Redesigning a Minibinder for a Chryseobacterium Protein Domain

The starting design is a helical minibinder of 94 residues, set against a surface-adhesin protein E-like domain-containing protein from the Chryseobacterium group.

Target sequence: MNKLLLASGLFIFSFSCAQDWKYIFENNTDTFYYKPNTENTAWIKVISSKTEYYPKTSTGLKIIDGYTLTLWKFDCENKKAGLLQRNVYSKEDNFLASLQQNKHVVEMAYAIPDTLGEGFFNVFCNNDYQ

Starting binder: SAREEVREKIIEVFEKLFEIEERLEEIREELEELGETVEEPSSPEGRRLQEEWEFLLGIRRKLAIKLTVLGTLNMDPNSSDLEEIREEAKELRN

Predicted structure:
């Protein structure tokens, strides 16, 4: 009774899915997830044992086992994307750093064929996960 | 090639980041000689060093954004990470 009730409650809450990150792919060091945001923006999550950031109080780079959330603006017609925000977290979910750009003046860049960026365009612009 | 050009751009970004790191280290040392910190300067010279520190952090922020864009949009998903390129840039400085 007690374990079954607990399990049922957890499964119901789990099926409501507060998170809907979609796995994209992985390599030797990094795992990539995707989550749509607005009509022309999406989040990319990168879990990495070599997550890099520049703390405000540090003179140099720090490398940690953690993850990043990056918010990207997509221009599917011109195959360009721009970084709106980069948040860095430890694997314990501690917020470590944030970089943000003005969404109205973000610099847009092309993705080269056979790159991570081309993969993100296919997912976002071609609805490969819909 | 476009991929070789991106790699060269990433190397250039790391070289600039190393230059900023060196100057930030010098600023911290100069503040220590004054008995001050970048967070709490107390002399006119310390405040000038703090202003330079904040200016350099602004440039570093822009470079970190550029690095994120290049490293995300234009890296081969099956190749090594930015660490190898960073080490190459470090070797080129020496």
């Amino acid at each position: 009774m007690n374990k079954l009730l607990l399990a049922s409650g957890l499964f119901i809450f789990s099926f409501s899915c507060a998170q809907d990150w979609k796995y994209i792919f992985e390599n030797n060091t990094d795992t990539f997830y995707y989550k749509p945001n607005t009509e022309n923006t999406a989040w990319i999550k990168v879990i990495s044992s070599k997550t890099e950031y520049y703390p405000k109080t540090s003179t140099g780079l720090k490398i940690i086992d953690g993850y990043t959330l990056t918010l990207w603006k997509f221009d599917c017609e011109n195959k360009k994307a721009g970084l709106l925000q980069r948040n860095v977290y430890s694997k314990e979910d501690n917020f470590l750093a944030s970089l943000q750009q003005n969404k109205h003046v973000v610099e847009m860049a092309y993705a080269i064929p056979d790159t991570l960026g081309e993969g993100f365009f296919n997912v976002f612009c071609n609805n490969d996960y819909q | 090639s476009a991929r070789e050009e991106v790699r060269e751009k990433i190397i250039e970004v790391f070289e600039k980041l190393f230059e900023i790191e060196e100057r930030l280290e010098e600023i911290r040392e100069e503040l220590e000689e004054l008995g001050e910190t970048v967070e709490e300067p107390s002399s006119p010279e310390g405040r000038r060093l703090q202003e330079e520190w904040e200016f350099l952090l602004g440039i570093r922020r822009k470079l970190a954004i550029k690095l994120t864009v290049l490293g995300t949009l234009n890296m081969d998903p099956n190749s090594s990470d930015l660490e190898e390129i960073r080490e190459e840039a470090k070797e080129l400085r020496n």

The binder's first two helices meet the target loop running from Tyr54 to Gly60. The second helix continues across the target's strands to Trp72, the following binder loop lies along target Ile112 to Leu116, and the third helix reaches target Lys50. All structures and outcomes here are computed predictions, not laboratory measurements. Each mutant is made from the running best, initially the starting design, and mutations are always in the binder.

The first mutant combines Leu24→Phe, Glu39→Arg and Val69→Ala. Leu24 packs on target Thr59, Glu39 grazes target Thr57, and Val69 rests on target Trp72. The predicted effect is to weaken binding greatly. Phe24 still meets the threonine, but Arg39 finds no steady partner and Ala69 hardly reaches the tryptophan. Lost hydrophobic packing may contribute, though the mutations cannot be judged separately.

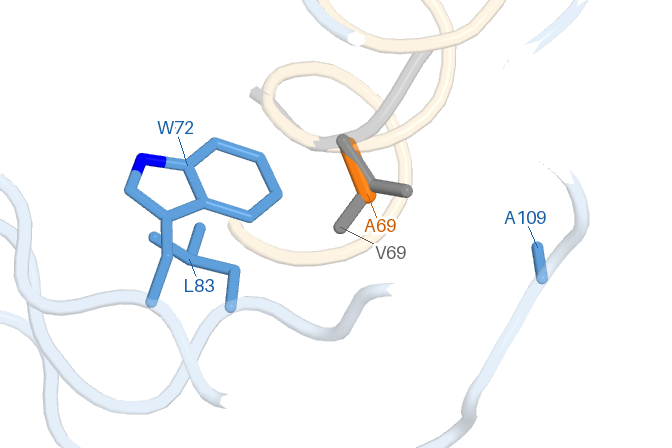
Val69→Ala near target Trp72, Leu83 and Ala109, with the old side chain gray, the new one orange and target residues blue. Throughout, dashed lines are the polar contacts of just the one model drawn; the text counts only contacts that most of the models share.

Glu21→Asn alters a residue lying against target Thr59 and Gly60. Predicted affinity stays level with the running best. Asparagine keeps the same packing, suggesting that this position needs no negative charge.

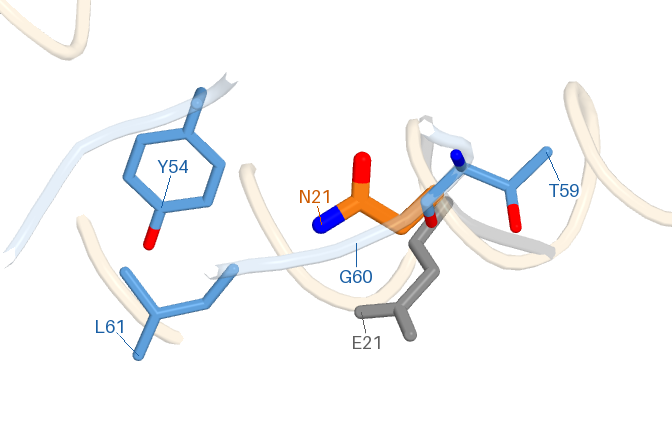
Glu21→Asn with target Tyr54, Thr59, Gly60 and Leu61.

Next come Ala64→Pro, Val69→Ile and Asn74→Arg. Ala64 brushes target Tyr54 and Leu99, Val69 sits on target Trp72, and Asn74 packs on target Ile112 and hydrogen-bonds to its backbone. The computed outcome is negative for binding. Pro64 packs on the tyrosine, Ile69 shifts to target Leu83, and Arg74 keeps the packing without the bond. Proline lacks the amide hydrogen that a helix relies on, so backbone strain is one possible cause.

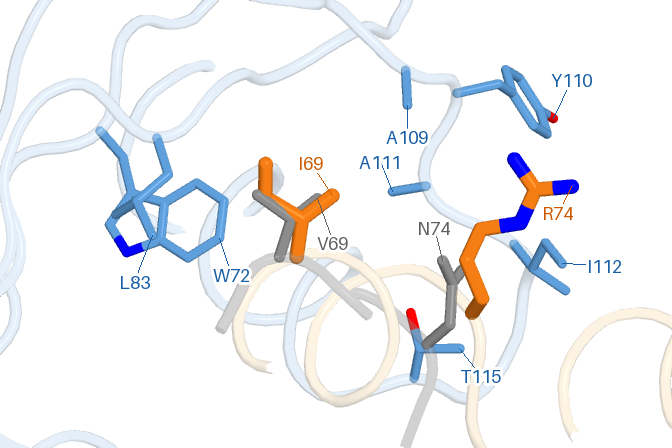
Asn74→Arg and Val69→Ile with target Trp72, Leu83 and Ile112.

Another mutant carries Thr68→Glu, Thr72→Tyr and Arg86→Gly. Thr68 touches target Leu83 and Arg86; Thr72 touches target Trp72 and Phe120 and bonds to the backbone of target Gly117; the binder's own Arg86 lies on target Leu61. With these mutations, the complex is expected to be far less stable. Yet Glu68 gains a salt bridge to target Arg86, and Tyr72 adds packing on target Phe32 and Leu116, while Gly86 loses contact. A crowded tyrosine or a helix loosened by glycine could outweigh the gains.

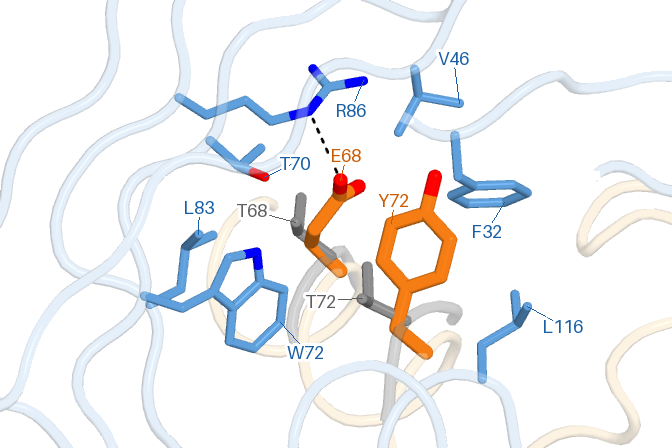
Thr72→Tyr and Thr68→Glu with target Phe32, Trp72, Leu83, Arg86 and Leu116.

Arg28→Gln, Arg60→Ile and Glu83→Arg are tried together. Arg28 skims target Thr59, Arg60 packs on target Tyr54 and hydrogen-bonds to the backbone of target Pro55 and Ser58, and Glu83 forms a salt bridge with target Lys50. Swapped into the running best, the set impairs predicted binding. Gln28 stays peripheral, Ile60 keeps only the packing, and Arg83 bonds to the lysine's backbone and pairs with target Glu52. Isoleucine's side chain cannot donate hydrogen bonds, which may account for part of the decline.

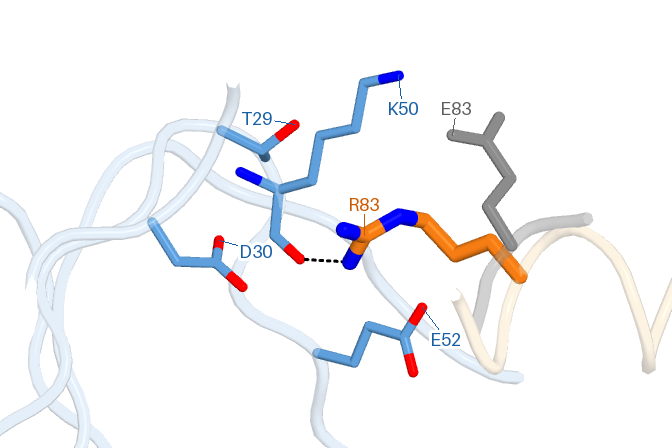
Glu83→Arg with target Thr29, Asp30, Lys50 and Glu52.

Leu24→Arg replaces, on its own, the leucine against target Thr59. Relative to the running best, the model suggests that it binds worse. Arg24 retains that contact and bonds to the backbone of target Lys56, but binder Glu21 and Glu25 come off the threonine. A compact nonpolar side chain probably seats this loop better.

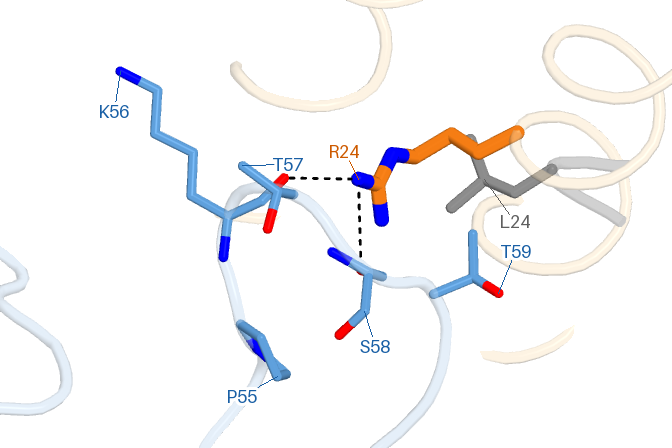
Leu24→Arg beside the target loop from Pro55 to Thr59.

Arg28→Tyr, Leu57→Ala and Leu82→Ile affect residues that only graze target Thr59, Lys56 and Glu52, respectively. Their predicted effect is to weaken binding. Tyr28 and Ile82 remain marginal and Ala57 loses touch, while binder Trp53 leaves target Thr59. These modest shifts do not clearly explain the result.

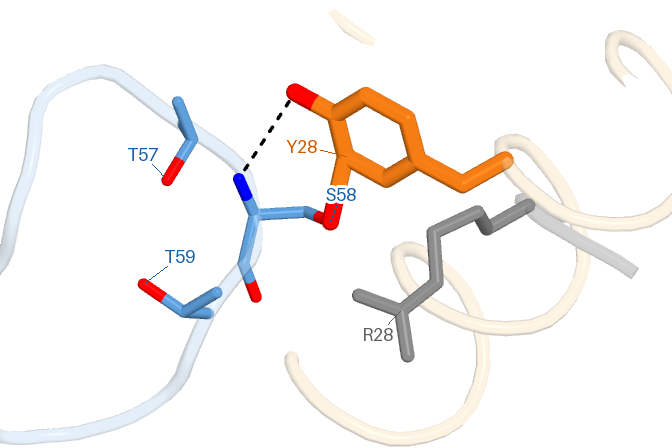
Arg28→Tyr with target Thr57, Ser58 and Thr59.

Arg28→Tyr appears again, with Glu21→Met and Leu57→Ile. Glu21 packs on target Thr59 and Gly60, whereas Arg28 and Leu57 lightly touch the same loop. Predicted affinity falls. Met21 extends to target Tyr54, Tyr28 has no steady contact, and Ile57 stays at the margin. Binder Leu17 loses that tyrosine, so methionine may simply displace an existing contact, and the salt bridge from binder Glu83 also disappears.

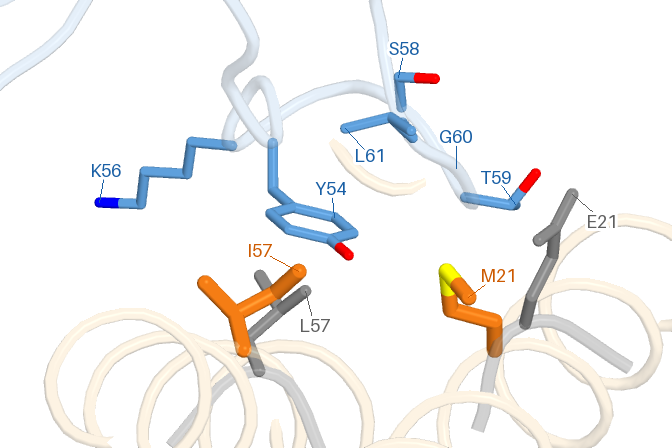
Glu21→Met and Leu57→Ile with target Tyr54, Lys56, Thr59 and Gly60.

Glu25→Gln removes the charge from another residue packed on target Thr59. The computed outcome is flat for binding. Glutamine is nearly the same shape and makes the same contact, so the charge appears dispensable.

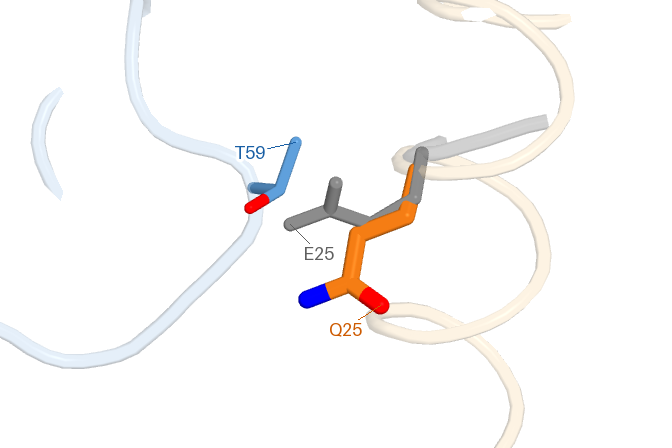
Glu25→Gln beside target Thr59.

Leu17→Val, Leu24→Asp and Leu57→Phe replace leucines that pack on target Tyr54, pack on target Thr59 and brush target Lys56, respectively. The complex is predicted to be much less stable. Phe57 packs on the lysine and Asp24 stays on the threonine, but Val17 scarcely reaches the tyrosine, and binder Arg60 loses its bond to target Pro55. A reduced nonpolar surface beneath the loop is a plausible cause.

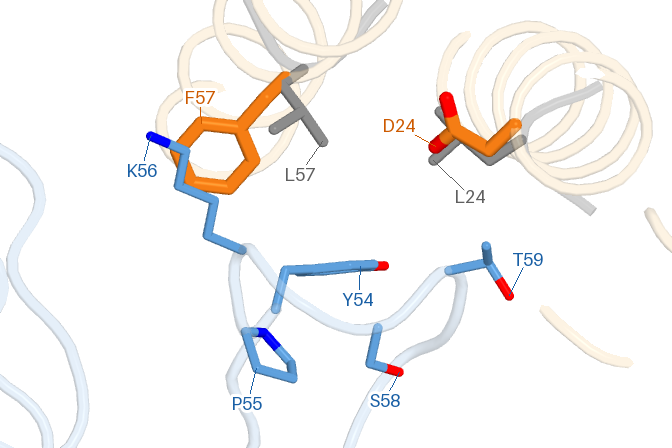
Leu57→Phe and Leu24→Asp with target Tyr54, Lys56 and Thr59.

The next mutant joins Arg28→Gln, Arg61→Glu and Met75→Tyr. Arg28 is barely in contact with target Thr59, Arg61 packs on target Leu99 and bonds to the backbone of target Gln100, and Met75 makes a backbone hydrogen bond with target Leu116. In the running best, these mutations leave modelled binding about the same. Gln28 remains marginal, Glu61 keeps only the packing, and Tyr75 merely brushes target Thr115. The lost bonds seem to matter little, unless other shifts compensate.

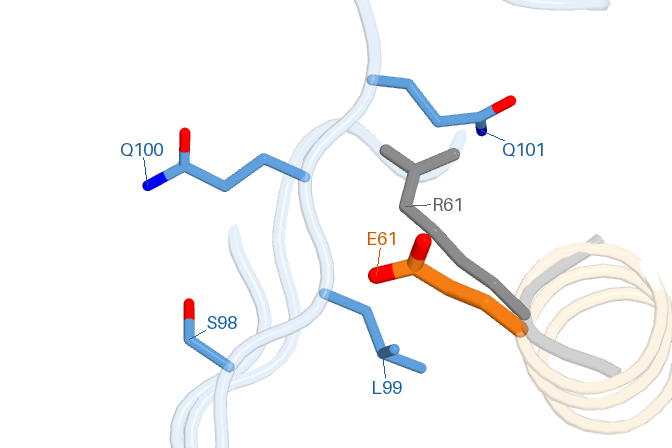
Arg61→Glu with target Ser98, Leu99, Gln100 and Gln101.

Asn74→Gly removes the side chain from the loop residue that packs on and hydrogen-bonds to target Ile112. Relative to the running best, this mutant is predicted to bind better. Gly74 hardly touches the target, but binder Arg3 now packs on the isoleucine and binder Trp53 bonds to the backbone of target Lys56, while some packing by binder Val69 and Leu73 is lost. Glycine tolerates backbone angles that other residues resist, and may let the turn out of the second helix relax. This mutant becomes the running best.

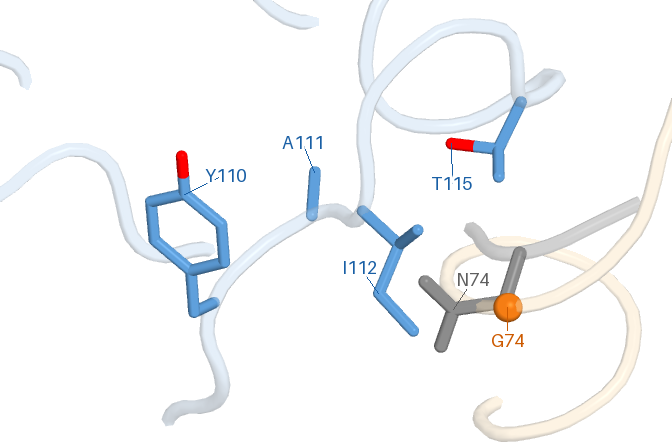
Asn74→Gly with target Tyr110, Ala111, Ile112 and Thr115.

Arg28→Tyr, Arg60→Lys and Arg61→Met are added to that design. Here Arg28 bonds to the backbone of target Thr57, Arg60 holds target Tyr54, Pro55 and Ser58, and Arg61 contacts target Leu99 and Gln100. The predicted effect is to weaken binding. Tyr28 and Lys60 preserve the old interactions, while Met61 loses the bond to the glutamine. The contacts offer no clear explanation, although every mutant containing Tyr28 has fared worse.

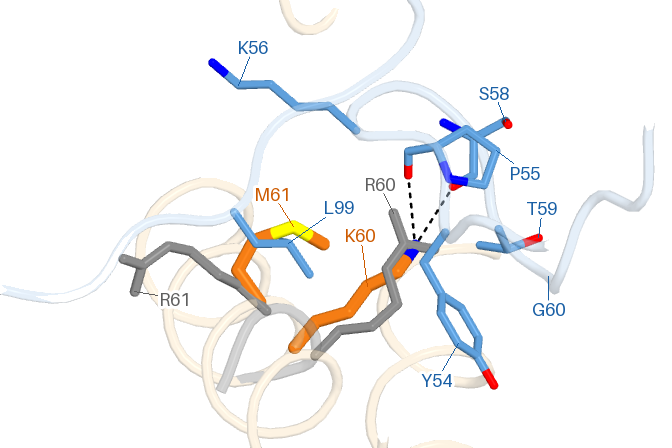
Arg60→Lys and Arg61→Met with target Tyr54, Pro55, Ser58 and Leu99.

Phe14→Tyr, Pro77→Gly and Ser80→Asp follow. Phe14 and Ser80 have no steady target contact, whereas Pro77 packs on target Phe25, Thr115 and Leu116 and bonds through its backbone to target Asn27. Predicted affinity rises. Tyr14 hydrogen-bonds to target Glu52, and Asp80 packs on target Thr29 and forms a salt bridge with target Lys50. Gly77 gives up the packing, but its flexibility may help binder Ser79 make new backbone bonds to target Thr29 and Asp30. No mutation can be credited alone, and all three pass into the running best.

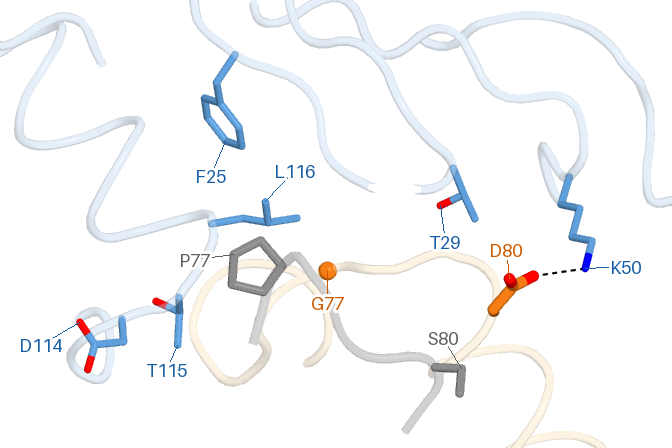
Pro77→Gly and Ser80→Asp with target Phe25, Thr29, Lys50, Thr115 and Leu116.

Asn78→Asp puts a charge on a residue packed against target Thr29. The computed outcome is neutral for binding. Asp78 makes only light contact and binder Ser79 loses bonds to target Asp30 and Ser48, but Gly77 gains a backbone bond to target Asn27. These shifts may roughly cancel.

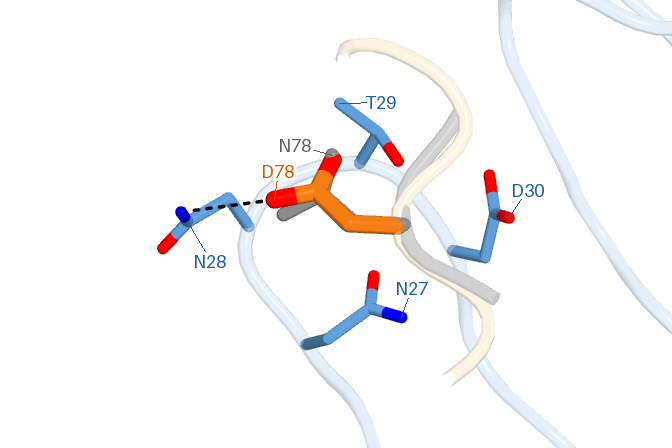
Asn78→Asp with target Asn27, Asn28, Thr29 and Asp30.

Arg61→Ser shortens the side chain that packs on target Leu99 and bonds to target Gln100. The complex is expected to be about as stable as before. Ser61 only grazes the leucine, while binder Arg3 gains bonds to the backbone of target Pro113 and Asp114. Together with the glutamate mutant, this suggests that the arginine is not essential.

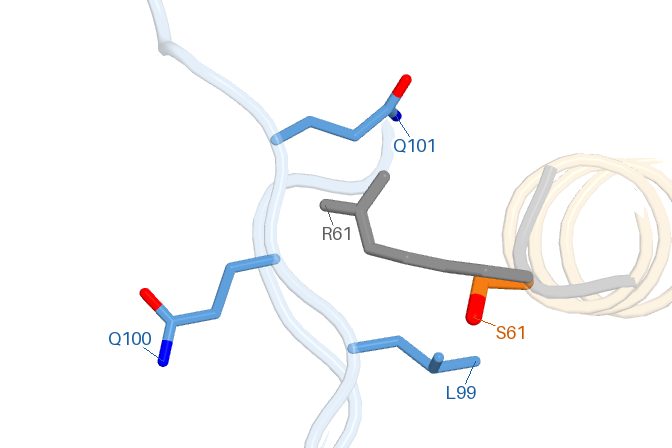
Arg61→Ser with target Leu99, Gln100 and Gln101.

The best design overall carries Phe14→Tyr, Asn74→Gly, Pro77→Gly and Ser80→Asp. It is predicted to bind better than the start, and its interface is modelled with confidence.

Final binder: SAREEVREKIIEVYEKLFEIEERLEEIREELEELGETVEEPSSPEGRRLQEEWEFLLGIRRKLAIKLTVLGTLGMDGNSDDLEEIREEAKELRN

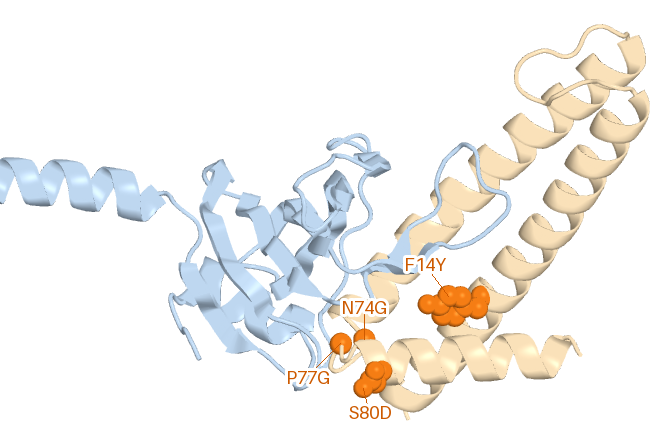
The final complex, with the target pale blue, the binder pale orange and side chains that differ from the start as orange spheres.

Against the target's Tyr54 to Gly60 loop, the predictions favor leucine at binder position 24 and, less certainly, leucine at 17 and arginine at 60 to bond with the backbone. Across target Trp72 and Leu83, they favor keeping binder Thr68, Val69, Thr72 and Leu73, though none was varied alone. Glycine suits binder position 74. Glycine at 77, a hydrogen-bond donor at 14 facing target Glu52 and an acid at 80 facing target Lys50 are favored as a group, alongside the existing Glu83. Binder positions 21, 25, 61 and 78 tolerate the polar replacements tried.

The clearest thing to avoid is arginine at binder position 24. Other replacements there, tyrosine at 28 or 72, and proline or glycine within the helices are also suspect, but were seen only in combinations. Extra contacts alone do not ensure better predicted binding to this target.